# Sequence variants of a minibinder against pectate lyase

The target is a pectate lyase from Aspergillaceae.

Target sequence: MNRLLALLAVLATITSGVTARAIPAQREVLTQTNRNCEGSVVDSVHTETFGFVNLVVTGSNRIVAVAVLKGGTPNANYNVRLIQIKDRMAVDCGVCTKGGATLTTDDRGDGSINVQQAVAPGATAAWVDLNNKDDCANFFNIAPLSIV

Starting binder sequence: MEYSEMAKAFFANMPAEDAYNVAKKLLEVAQRIKEENPNGLSEEQHEFLEMLLHFFAYADKKYGAENPELGKRFEELLQQLLEVVEQ

Structure prediction before any mutation:
């Protein structure tokens, strides 16, 4: 069991492009860059990273976003919104404090969650915004990713 | 190489039964990693789980297009993987 599992895990990661390059294009970093509902930068770009988001589209036409927050506020609850973009507009921007999934951080300020939505008809991109439910100015998000 | 391209290469010419058995074993590895690391995962372990997310999503699309019942089976594996990647 363990030797077979170890071999499969090694084979799966042997494509050394992941380790050798250190920057796979299939994820986006979480930063404190302020964005509007369409995911466009409002102020200046911030480059310090606080984890990442992976975003995939399944065979049942569902968007799955896995957010891994690192270095948020310890023992806090973050509202995590998955926001789809259609015709250059947010399908449903929601509000910063509620309506998304809840990511609860540990005493290091770390946590993870998945958020899923059916792909809205005509949507072409999506992004993820995390806001501390007690302080929307405490946020993290990614640049929008294409879903087509 | 992106994970989506690695998934395509990994499953190329792989019959659905073999792909399902491999995916199931990879899920078992992911579950073991979670169980053995209750205080958090290393960066390498996160990268492995990210790769699996893309692999399972790709397999769901590829084999689900051949047979909707296969799609449901891979979807179940994907949901179990998502439980592993949550805290």

All structures here are computed rather than measured, so every effect on binding should be read as a prediction.

1. The V85M/E86S mutant is predicted to outperform the starting design by a wide margin. In the binder's C-terminal loop, E86 lay against target I113 and hydrogen-bonded to target N114. The smaller serine rests against both, and its backbone bonds to target S112. In helix 4, M85 loses the valine's backbone bond to S112 and only grazes target V66. The binder also shifts, bringing its L53 and H54 against target A25. Neither change can be credited alone, and both are carried forward in the template, the best design so far.

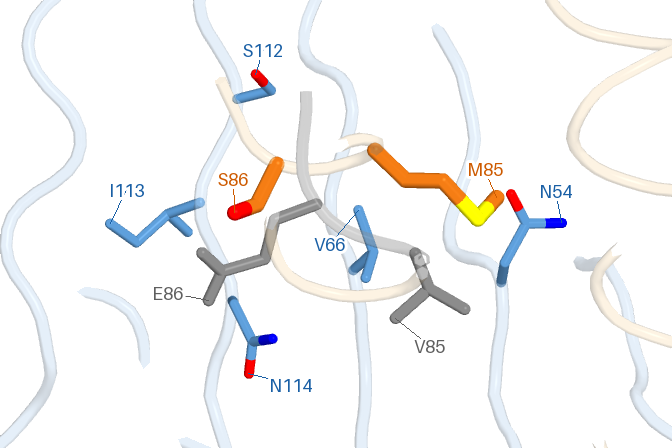
V85M and E86S beside target N54, V66, S112, I113 and N114, with old side chains in gray, new ones in orange and target residues in blue. Dashes in these pictures mark polar contacts in a single prediction; the text follows the consensus of the predictions, so the two can differ.

2. Carrying E75D and M85V, the binder forms a much weaker predicted interaction than the template does. In helix 4, E75 hydrogen-bonds to target T58 and S60, whereas aspartate, one carbon shorter, makes no lasting contact. The restored V85 regains its contacts with target V66 and S112 as the binder moves. Lost reach at position 75 is a plausible cause, but cannot be separated from the reversion.

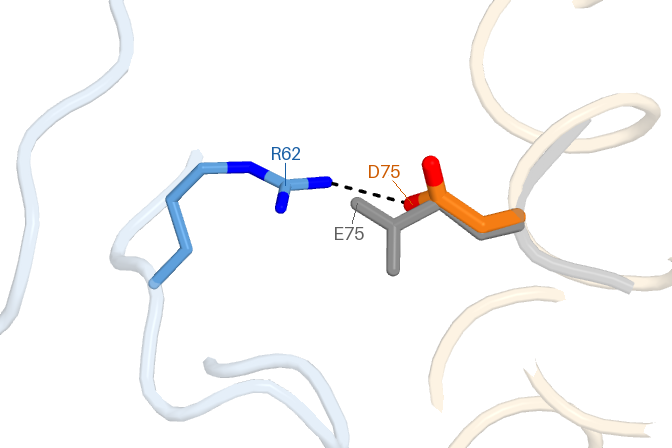
E75D near target R62, with the old binder laid onto the new pose.

3. The E50G mutant is expected to bind better than the template. In helix 3, E50 forms a salt bridge with target R27, while glycine merely brushes target N54. The binder resettles, leaving target A25 and placing its H46 on target V68, L53 on target V56 and H54 on target Q26. Removing the side chain may let the helix sit more favorably on the target's strands, outweighing the lost charge pair. E50G joins the template.

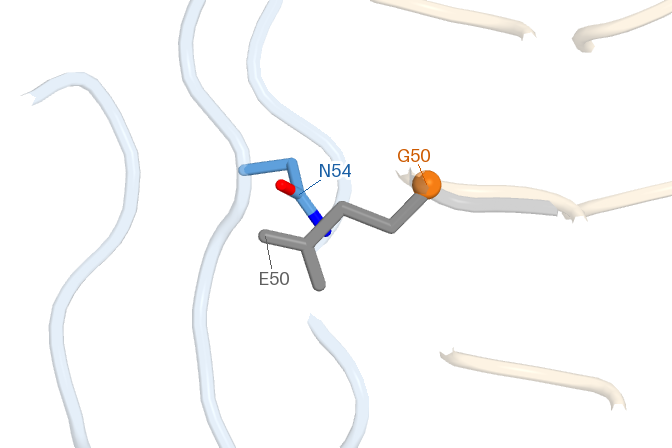
E50G beside target N54, with the old binder superposed on the new pose.

4. S86Y, in the binder's C-terminal loop, strongly disfavors binding in the model. In the current template, S86 touches target I113 and hydrogen-bonds to both the backbone and side chain of target N114. Tyrosine lacks the bond to that backbone, and neighboring binder Q87 loses its backbone pairing with target S112. The ring probably displaces the tail from this strand.

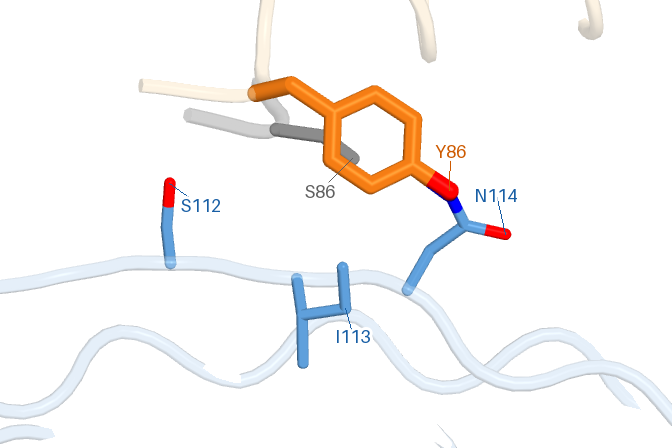
S86Y beside target S112, I113 and N114.

5. The L53F mutant's affinity is estimated to be lower than the template's. From helix 3, L53 rests on target V56 and V66. Phenylalanine keeps these partners and adds target N54, L55 and V64, but the binder shifts and its K61 leaves target G59. This hydrophobic patch seems to suit leucine better than a bulky ring, even one that touches more residues.

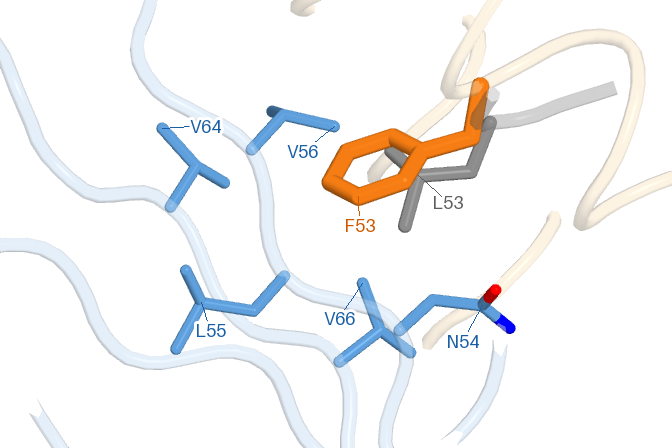
L53F among target N54, L55, V56, V64 and V66.

6. Versus the template, the M6E/S86E mutant is predicted to be the weaker binder. In helix 1, position 6 trades slight contact with target L11 and I14 for equally slight contact with target I23. E86 bonds to the side chain of target N114 but, unlike serine, not to its backbone. In the altered pose, binder K61 also loses target V57, T58 and G59. Either new glutamate could be responsible.

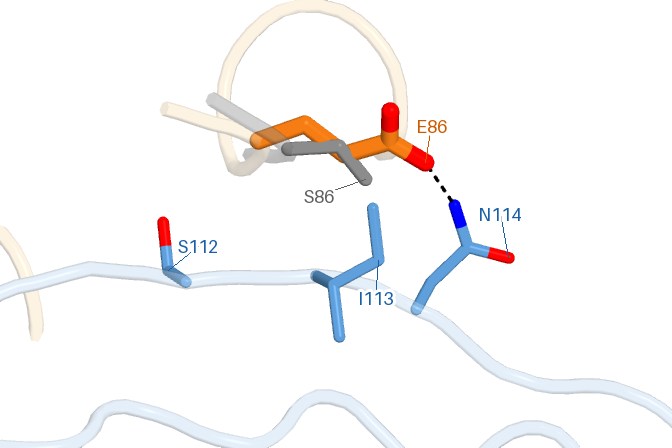
S86E beside target S112, I113 and N114.

7. In modeled binding, the S4W/L82N mutant falls far short of the template. Position 4, in helix 1, scarcely reaches the target with either side chain. In helix 4, L82 lies against target V64 and N114; asparagine gains a hydrogen bond to N114 but gives up V64. Losing this hydrophobic contact is the likelier cause, although the changes are not tested separately.

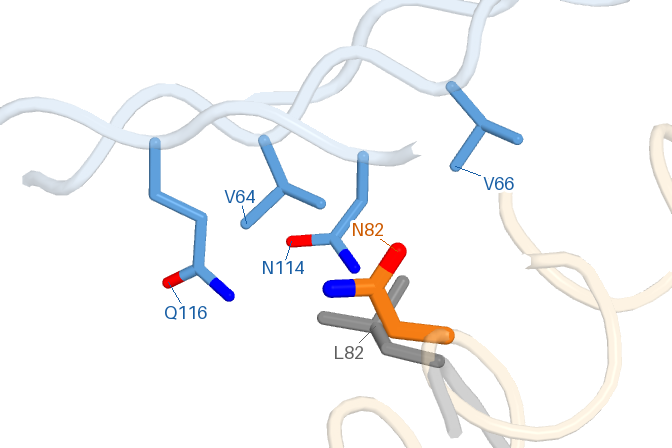
L82N with target V64, V66, N114 and Q116.

8. With A9S and M85L, the binder's computed interaction is weaker than the template's. In helix 1, S9 loses the alanine's faint contact with target I14. Like M85 in the current template, L85 touches target V66 and bonds through its backbone to target S112. The binder moves, however, and its Q87 loses backbone pairing with S112. Branched leucine may seat the tail less well than flexible methionine.

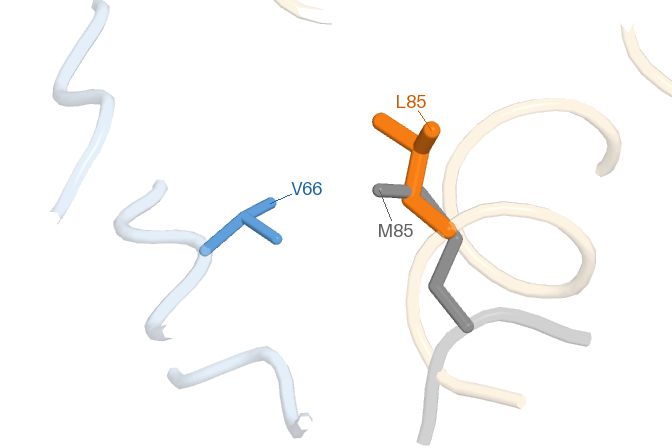
M85L beside target V66.

9. The H46E mutant is expected to bind worse than the template. In helix 3, H46 lies against target F52 and V68. Glutamate keeps F52 and forms a salt bridge with target K70, but loses V68, while binder H54 loses its hydrogen bond to target N54. The charge pair apparently does not make up for the ring's fit on this nonpolar surface.

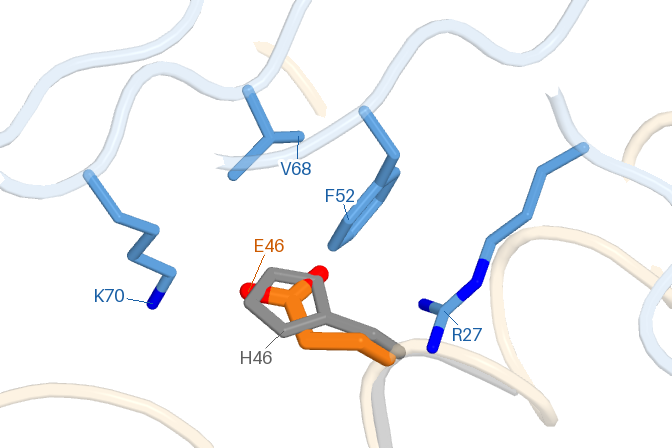
H46E with target R27, F52, V68 and K70, the old binder overlaid on the new pose.

10. Together, G40D and L82F are predicted to disfavor binding strongly. G40, in a binder loop, only skims target R108, and aspartate forms a salt bridge with it. F82 retains target V64 but exchanges target N114 for Q116. The contacts do not readily explain so large a loss; the ring may fit poorly, or the loop may need glycine's flexibility.

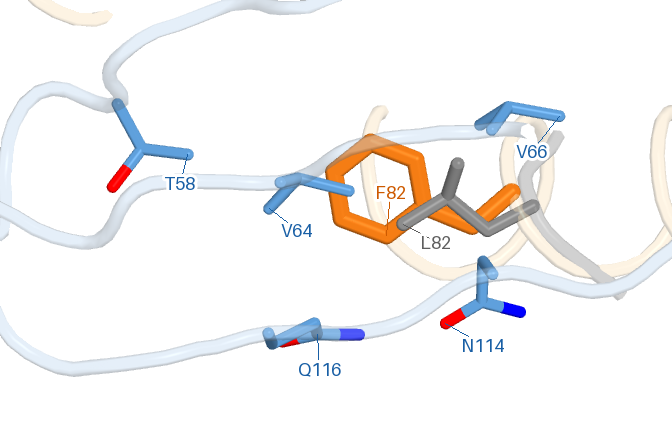
L82F with target T58, V64, V66, N114 and Q116.

11. The K61T mutant's affinity is estimated to be close to the template's. In helix 3, K61 bonds to the backbone of target V57 and lies along target T58 and G59. Threonine bonds to the backbone of G59 instead, which seems an adequate substitute. The template keeps K61.

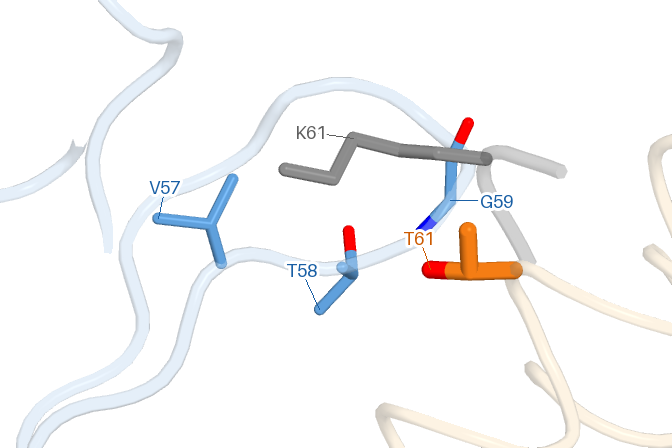
K61T beside target V57, T58 and G59.

12. Compared with the template, the S86T mutant is the weaker binder in the model. Threonine touches target S112, I113 and N114 but lacks the serine's hydrogen bonds to N114. As the pose changes, binder M85 and Q87 lose backbone bonds to S112, and binder H54 loses its bond to target N54. Even an added methyl group appears to disturb the tail.

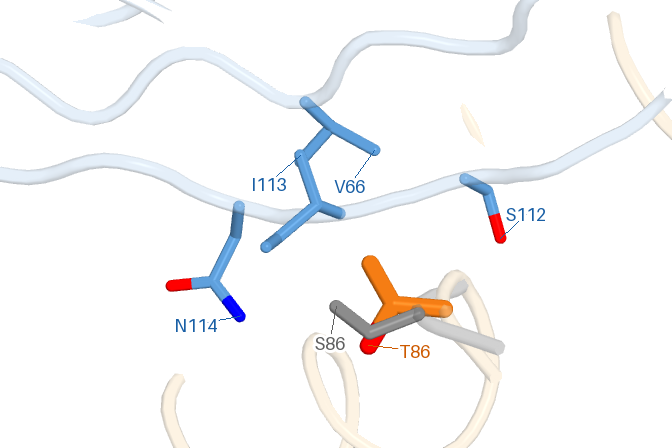
S86T with target V66, S112, I113 and N114.

13. Predicted binding of the E5N/A9W mutant parallels that of the template. Both positions are in helix 1, and neither E5 nor N5 engages the target steadily. Where A9 grazed target I14, tryptophan reaches target R3 and A6, and binder F10 also meets R3. These additions bring no evident net benefit, and neither change is kept.

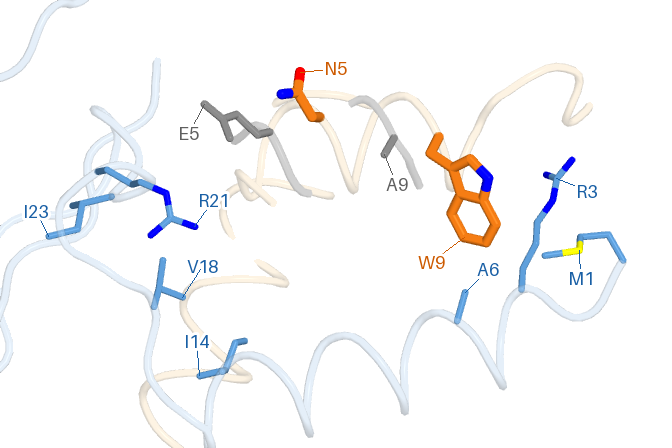
E5N and A9W with target M1, R3, A6, I14, V18, R21 and I23.

14. Carrying D60S, the binder forms a modeled interaction that roughly matches the template's. At this helix 3 position, aspartate and serine both bond to the backbone of target G59, suggesting that the charge is dispensable. The binder shifts, its K61 losing the bond to target V57 while its E75 gains bonds to target T58 and G59. D60 is retained.

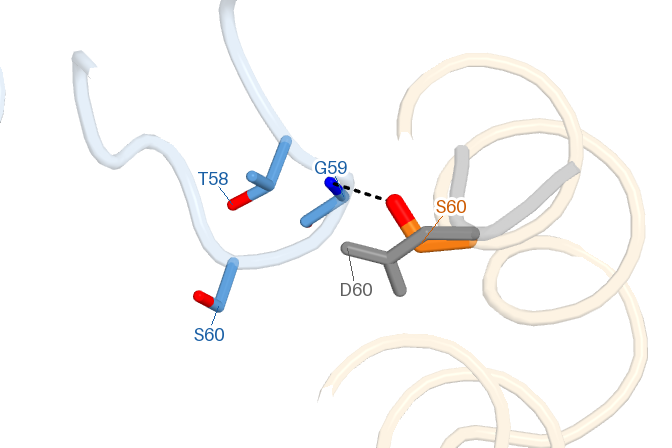
Binder change D60S beside target T58, G59 and S60.

15. The A9S mutant is expected to bind about as well as the template. Alanine and serine alike make only glancing contact from helix 1 to target I14, and the change is not kept. Its neutrality points to M85L as the probable source of the loss in mutant 8.

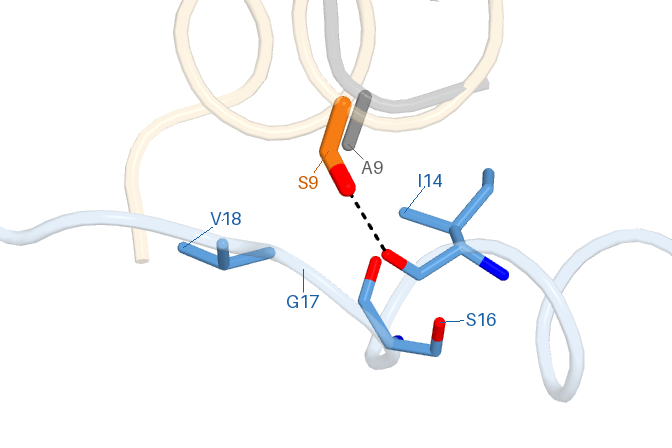
A9S near target I14, S16, G17 and V18.

16. E28R and R32Q, in helix 2, together have a neutral predicted influence on binding. Neither position holds a contact with the target before or after, which probably explains why the altered charges are tolerated. The template is unchanged.

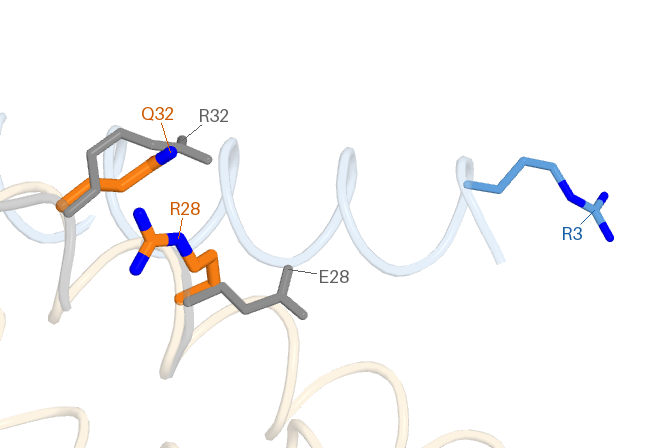
E28R and R32Q with target R3.

The best design overall is mutant 3, which carries E50G, V85M and E86S and is predicted to bind far better than the starting design, with a confidently modeled interface.

Final binder sequence: MEYSEMAKAFFANMPAEDAYNVAKKLLEVAQRIKEENPNGLSEEQHEFLGMLLHFFAYADKKYGAENPELGKRFEELLQQLLEVMSQ

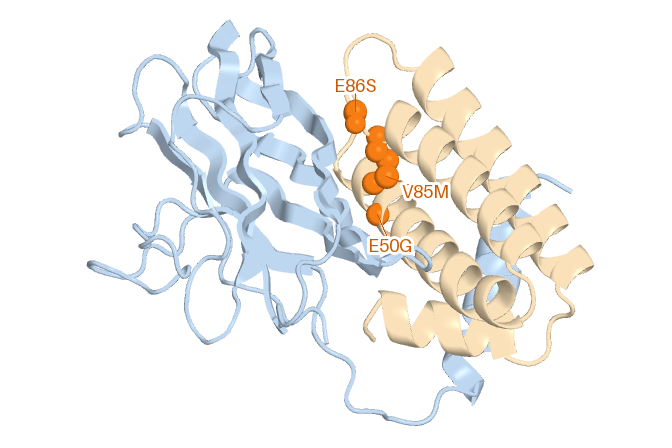
The final complex, with the target in pale blue, the binder in pale orange and the side chains that differ from the start as orange spheres.

The predictions favor a binder that lays helices 3 and 4 across the target's nonpolar strand residues using side chains of moderate size. Binder H46 covers target F52 and V68, L53 covers target V56 and V66, L82 meets target V64, and M85 meets target V66. Glycine is preferred to glutamate at binder position 50, despite the lost salt bridge. Hydrogen bonds surround this core, from binder H54 to target N54 and from binder positions 60 and 61, where small polar substitutes are tolerated, to the target backbone at V57 and G59. In the tail, serine is the favored residue at 86, bonding to the backbone and side chain of target N114 while binder Q87 pairs with target S112.

The predictions argue against larger or branched residues at binder position 86, phenylalanine at 53 and glutamate at 46. Paired changes suggest, less firmly, avoiding asparagine or phenylalanine at 82, leucine or valine at 85, and aspartate at 75. Preserving the fit of the helices and tail appears to matter more than adding salt bridges or peripheral contacts.